# A minibinder for a DUF2283 domain

The target was a DUF2283 domain-containing protein from the DPANN group.

Target sequence: MNKITIDYDNEGDVLYISFGEPKESITEEINNIGIRLDEKTNELTGITIINFLKEIKKGNKPIEISV

Starting binder: GLSERERAELERFMEEILERVPGGTPEDILEALREFLSMLPEDYSDEEKIEVMAMLAAALARAYNGGADYPWDVEIRRR

Every structure and effect on binding described here was computed, not measured, and could be mistaken.

## The third helix and the edge strand

The first trial gave the binder leucine in place of Glu42, phenylalanine in place of Asp46 and tyrosine in place of Glu75. Glu42 had touched the target's Lys57 and Asn60, Asp46 had touched its Leu53, and Glu75 had formed a salt bridge with its Lys3. For these swaps, the model expected binding to hold, and the starting binder remained the working design. Leu42 reached the target's Ile56 and Phe46 its Tyr8, but the salt bridge and some nearby packing disappeared, so gains and losses may have cancelled.

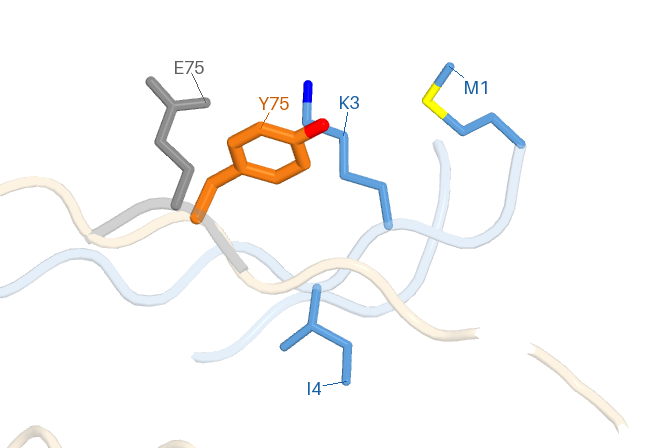
Tyrosine (orange) in place of the binder's Glu75 (gray), with the target's Met1, Lys3 and Ile4 (blue). In every panel, a dashed line is a polar contact in that particular model; the text goes by what most predictions agree on, which may be fewer bonds.

Next came isoleucine in place of the binder's Ala57, which rested against the target's Ile17 and Phe19. This left the predicted hold on the target far looser, and it was dropped. No reliable bound structure emerged. A branched side chain probably crowded a space that suited a methyl group.

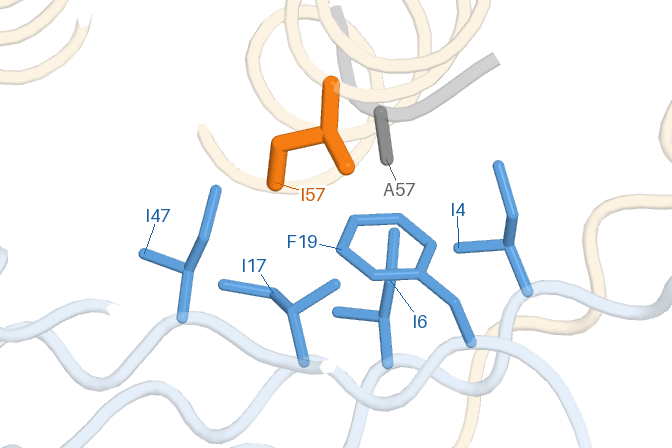
Isoleucine in place of Ala57, with target residues including Ile17, Phe19 and Ile47.

Trial 3 combined tryptophan in place of that alanine with tyrosine in place of Arg34 and glutamate in place of Leu40. The binder's Arg34 had grazed the target's Asn31 and Ile33, and Leu40 had leaned on its Ile56. Introducing these swaps was predicted to lower binding sharply, and none was kept. Again the binder could not be placed with confidence. Tryptophan's bulk was a plausible cause, but so was a charge beside Ile56.

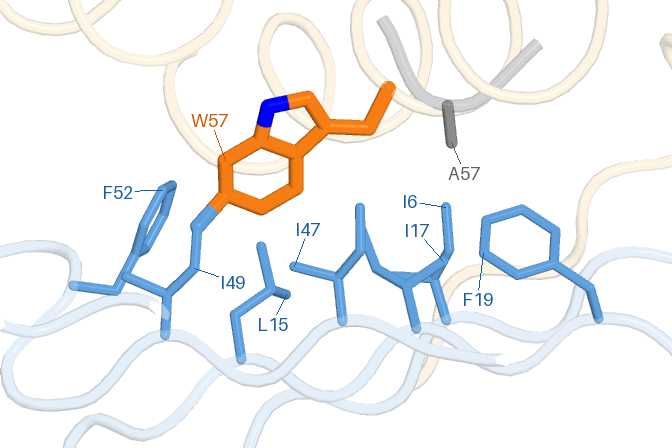
Tryptophan in place of Ala57, with target residues including Leu15, Ile17, Phe19 and Phe52.

Trial 4 put tyrosine in place of Trp72, a binder loop residue lying against the target's Asn2, Lys3 and Ile4. The predicted outcome was no real change, and tryptophan stayed. The smaller ring kept only Ile4, while the binder's Tyr70 picked up Asn2, perhaps compensating.

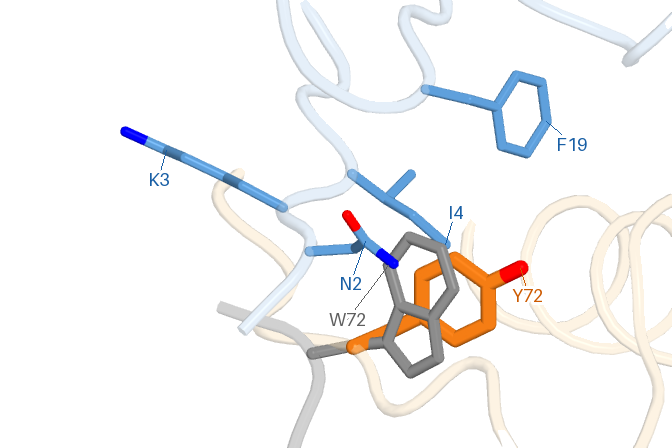
Tyrosine in place of Trp72, with the target's Asn2, Lys3, Ile4 and Phe19.

Trial 5 brought alanine in place of Leu30, glutamine in place of Glu42 and, again, isoleucine in place of Ala57. The binder's Leu30 had spanned the target's Glu28 to Ile30 and Ile33 to Ile35, while the other two had their starting contacts. The model expected binding to fall, and the set was discarded. Ala30 reached only the target's Ile30 and Ile33, and Gln42 hydrogen-bonded to its Lys57 backbone. Ile57 did find room this time, against Ile17, Phe19 and Ile47, so any crowding was not absolute. No single swap could be blamed.

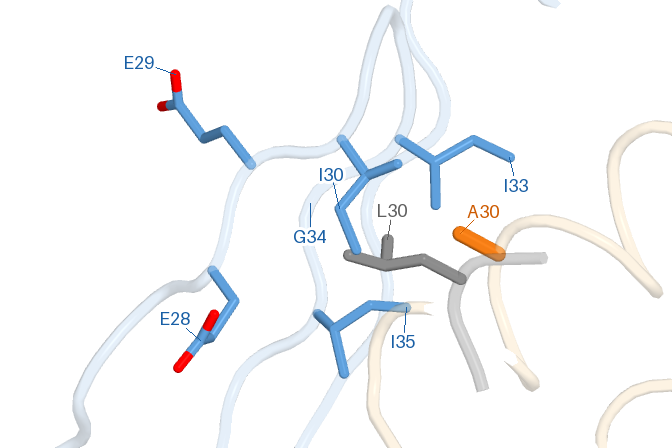
Alanine in place of Leu30, with the target's Glu28, Ile30, Ile33 and Ile35.

Trial 6 put aspartate in place of the binder's Glu75, whose side chain paired with the target's Lys3 and whose backbone bonded to Ile4 and Ile6. This left the predicted hold as it was, and the working design stood. The shorter acid kept all those interactions, which likely explained the tie.

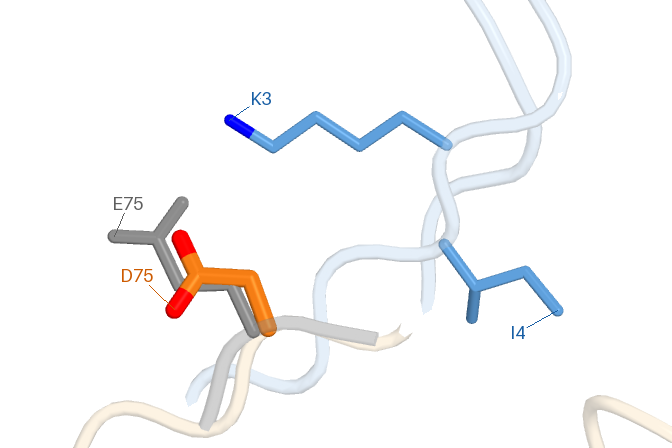
Aspartate in place of Glu75, with the target's Lys3 and Ile4.

## The far end of the third helix

Trial 7 put aspartate in place of the binder's Ala61, which touched the target's Phe19. Introducing it was predicted to raise binding, and this became the working design. Asp61 still touched Phe19 and found no new partner, so the contacts did not explain the gain.

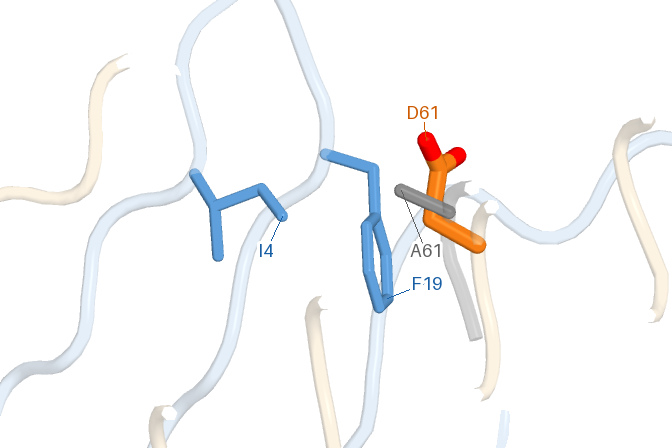
Aspartate in place of Ala61, with the target's Ile4 and Phe19.

Trial 8 tested arginine in place of the binder's Asn65, which nestled against the target's Leu44 and hydrogen-bonded to its backbone. The predicted outcome was a large loss, so asparagine stayed. Arginine merely brushed the target's Phe19 and Glu43, and the binder's Tyr64 also lost its bond to the Asn42 backbone. A short amide apparently fitted where a long, charged chain could not.

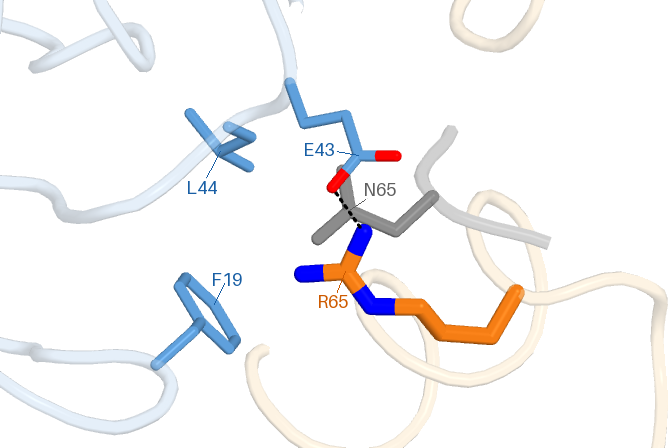
Arginine in place of Asn65, with the target's Phe19, Glu43 and Leu44.

Trial 9 put leucine in place of that neighboring Tyr64, which hydrogen-bonded to the target's Asn42 and touched Glu43 and Leu44. The model expected binding to hold, and the swap was not adopted. Leucine kept only Leu44, suggesting that the tyrosine's hydrogen bonds were dispensable.

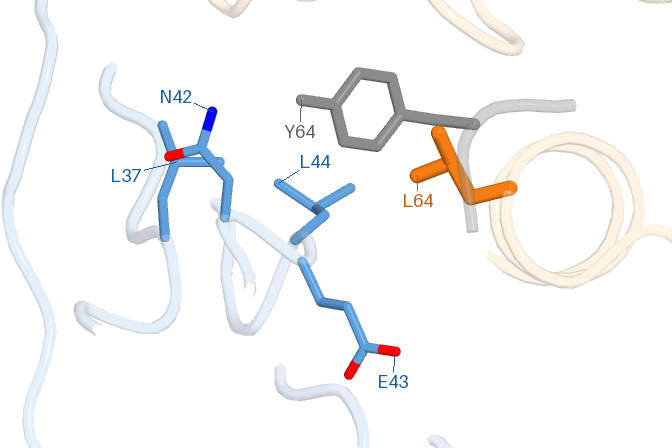
Leucine in place of Tyr64, with the target's Leu37, Asn42, Glu43 and Leu44.

Trial 10 put isoleucine in place of the binder's Leu60, then in only light contact with the target's Leu44 and Ile47. This left the predicted hold looser, and leucine stayed. Isoleucine settled against Phe19 and Leu44, but the binder's Tyr64 and Asn65 lost their bonds to the target's backbone. Branching close to the helix may have nudged these neighbors out of position.

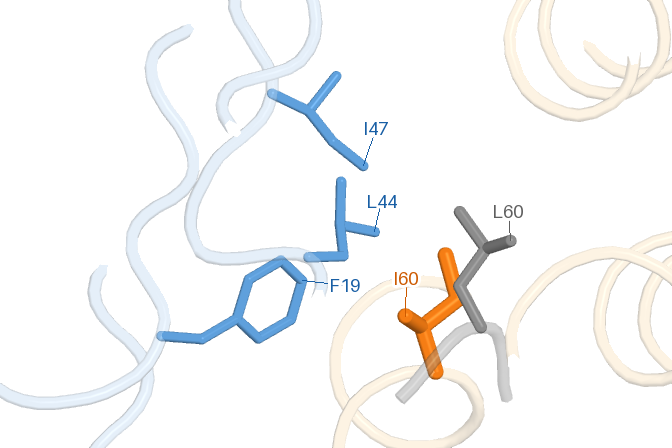
Isoleucine in place of Leu60, with the target's Phe19, Leu44 and Ile47.

## The second helix and the loop before the strand

Trial 11 tried alanine in place of the binder's Ser38, which had no lasting contact with the target. Introducing it was predicted to leave binding intact, and the working design was unchanged. Alanine only skimmed the target's Gly59, probably too peripheral a contact to matter.

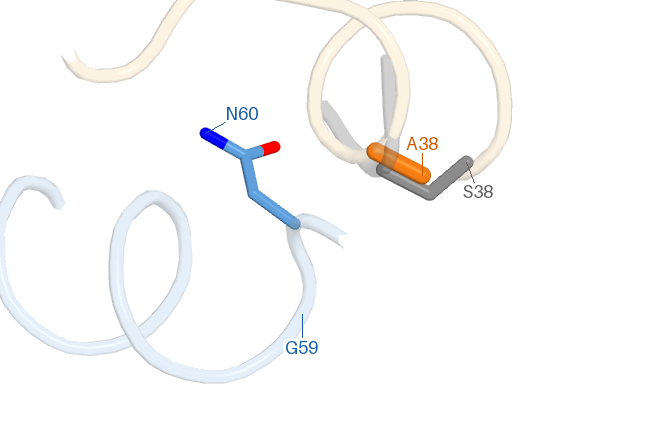
Alanine in place of Ser38, with the target's Gly59 and Asn60.

Trial 12 put serine in place of the binder's Leu33, which sat against the target's Ile33 and Ile47. The predicted outcome was a large loss, and the swap was dropped. The complex could no longer be modelled reliably. Small, polar serine presumably left a gap among these hydrophobic side chains.

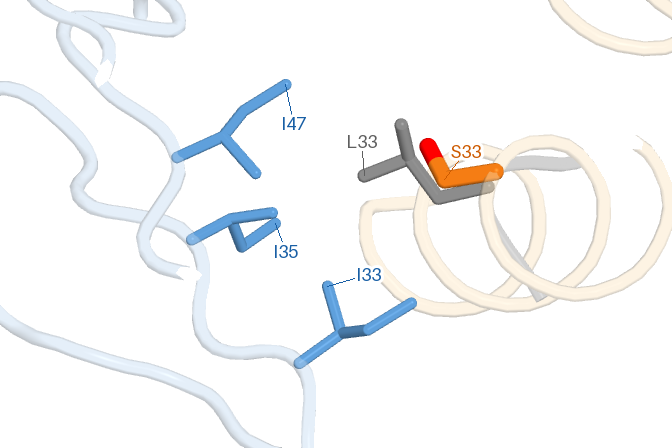
Serine in place of Leu33, with the target's Ile33, Ile35 and Ile47.

Trial 13 returned to tyrosine in place of Trp72, now in the binder carrying Asp61, where tryptophan touched the target's Asn2 and Ile4. The model expected binding to rise, and Tyr72 joined the working design. Tyrosine kept both contacts, and the binder's Ala57 now reached Ile4. The smaller ring may have allowed a closer fit, though the tie in trial 4 suggested that any benefit depended on context.

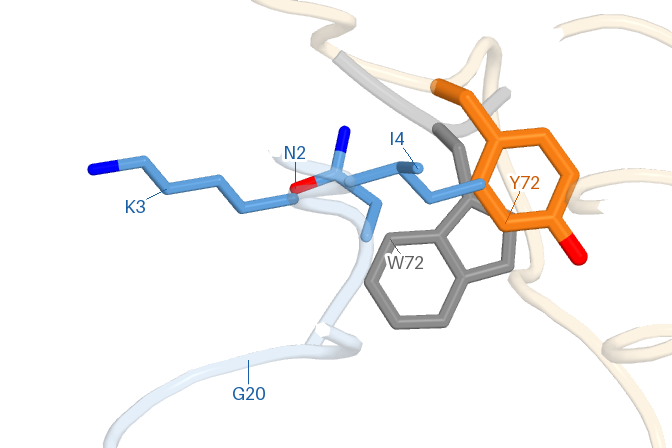
Tyrosine in place of Trp72, with the target's Asn2, Lys3, Ile4 and Gly20.

Trial 14 gave the binder glutamine in place of Glu27, histidine in place of Lys49 and aspartate in place of Glu75. Glu27 had sat near the target's like-charged Glu28, and Lys49 against its Phe52, Leu53 and Ile56. Glu75 by now made only its backbone bonds. The swaps left the predicted hold tighter, and all three were carried forward. His49 and Asp75 preserved those contacts, while neutral Gln27 grazed the target's Glu28 and Ile30. Relief of charge repulsion was a plausible reason, but Gln27 was never tested alone.

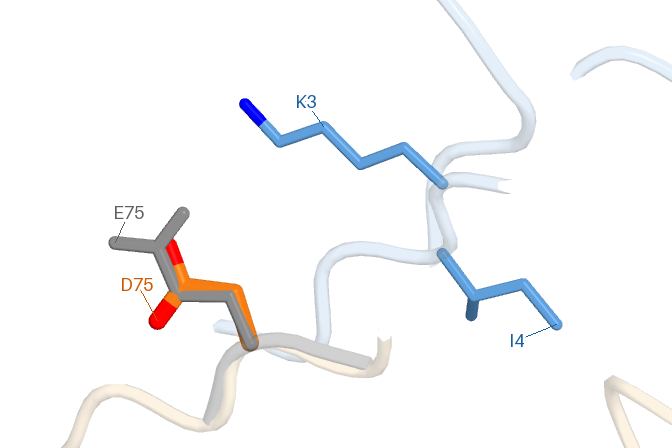
Aspartate in place of Glu75, with the target's Lys3 and Ile4.

Trial 15 put glutamate in place of the binder's Pro71, whose backbone hydrogen-bonded to the target's Asn2. Introducing it was predicted to lower binding, so proline stayed. Glutamate made no persistent contact. Proline's rigid ring had probably held the loop in shape for that bond.

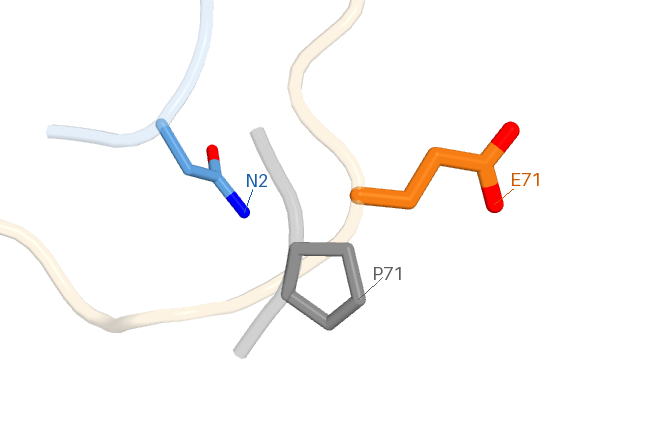
Glutamate in place of Pro71, with the target's Asn2.

Trial 16 tested alanine in place of the binder's Leu30 on its own. The leucine covered the target's Glu28, Glu29, Ile30, Ile33 and Ile35. The predicted outcome was a loss, and leucine was retained. As in trial 5, alanine reached only Ile30 and Ile33, and the binder's Leu37 slipped off Ile33. A methyl group seemed too small for this broad patch.

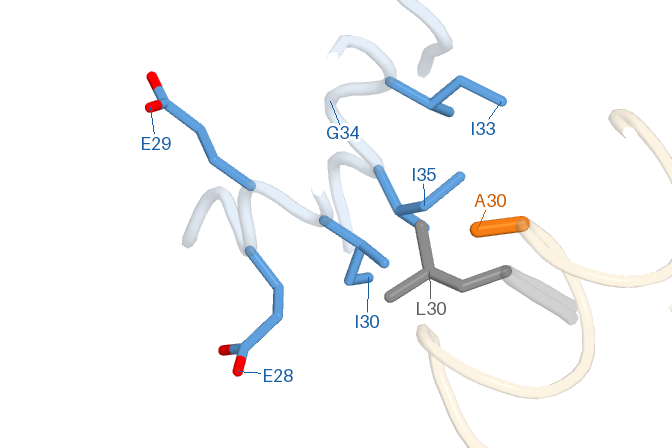
Alanine in place of Leu30, with the target's Glu28, Ile30, Ile33 and Ile35.

## The whole interface

The best design was the one from trial 14, carrying Gln27, His49, Asp61, Tyr72 and Asp75. Its predicted binding was far better than the starting binder's, and its interface was modelled with confidence.

Final binder: GLSERERAELERFMEEILERVPGGTPQDILEALREFLSMLPEDYSDEEHIEVMAMLAAALDRAYNGGADYPYDVDIRRR

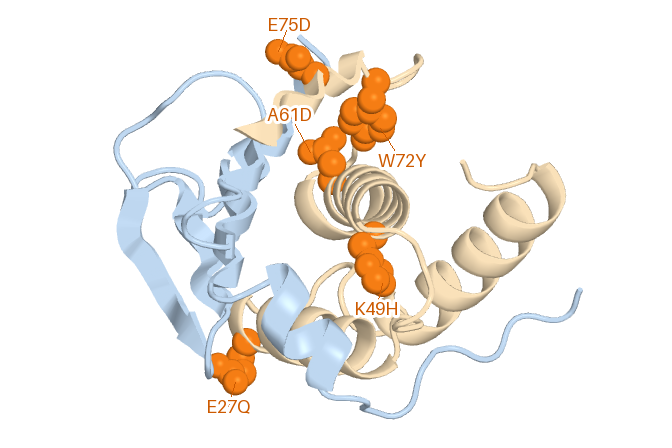
The final complex, with the target pale blue, the binder pale orange and the side chains that differ from the start as orange spheres.

The predictions favored a binder that covered the target's hydrophobic surface with closely fitting side chains. That meant leucine at binder positions 30 and 33, against the target's Ile33, Ile35 and Ile47, and a small alanine at 57, facing Ile17 and Phe19. Leucine was preferred to isoleucine at 60, and asparagine to arginine at 65, where it bonded to the target's Leu44 backbone.

Along the target's first strand, binder residues 73, 75, 77 and 79 supplied backbone hydrogen bonds, preceded by a favored proline at 71 and, once Asp61 was present, tyrosine at 72. Aspartate at 61 was favored for reasons the contacts did not reveal, and Gln27, His49 and Asp75 were favored only as a group. Positions 38, 64 and 75 tolerated the swaps tried.

The predictions argued against shrinking the leucines at 30 and 33, enlarging position 57, or disturbing the backbone bonds made by Asn65 and Pro71.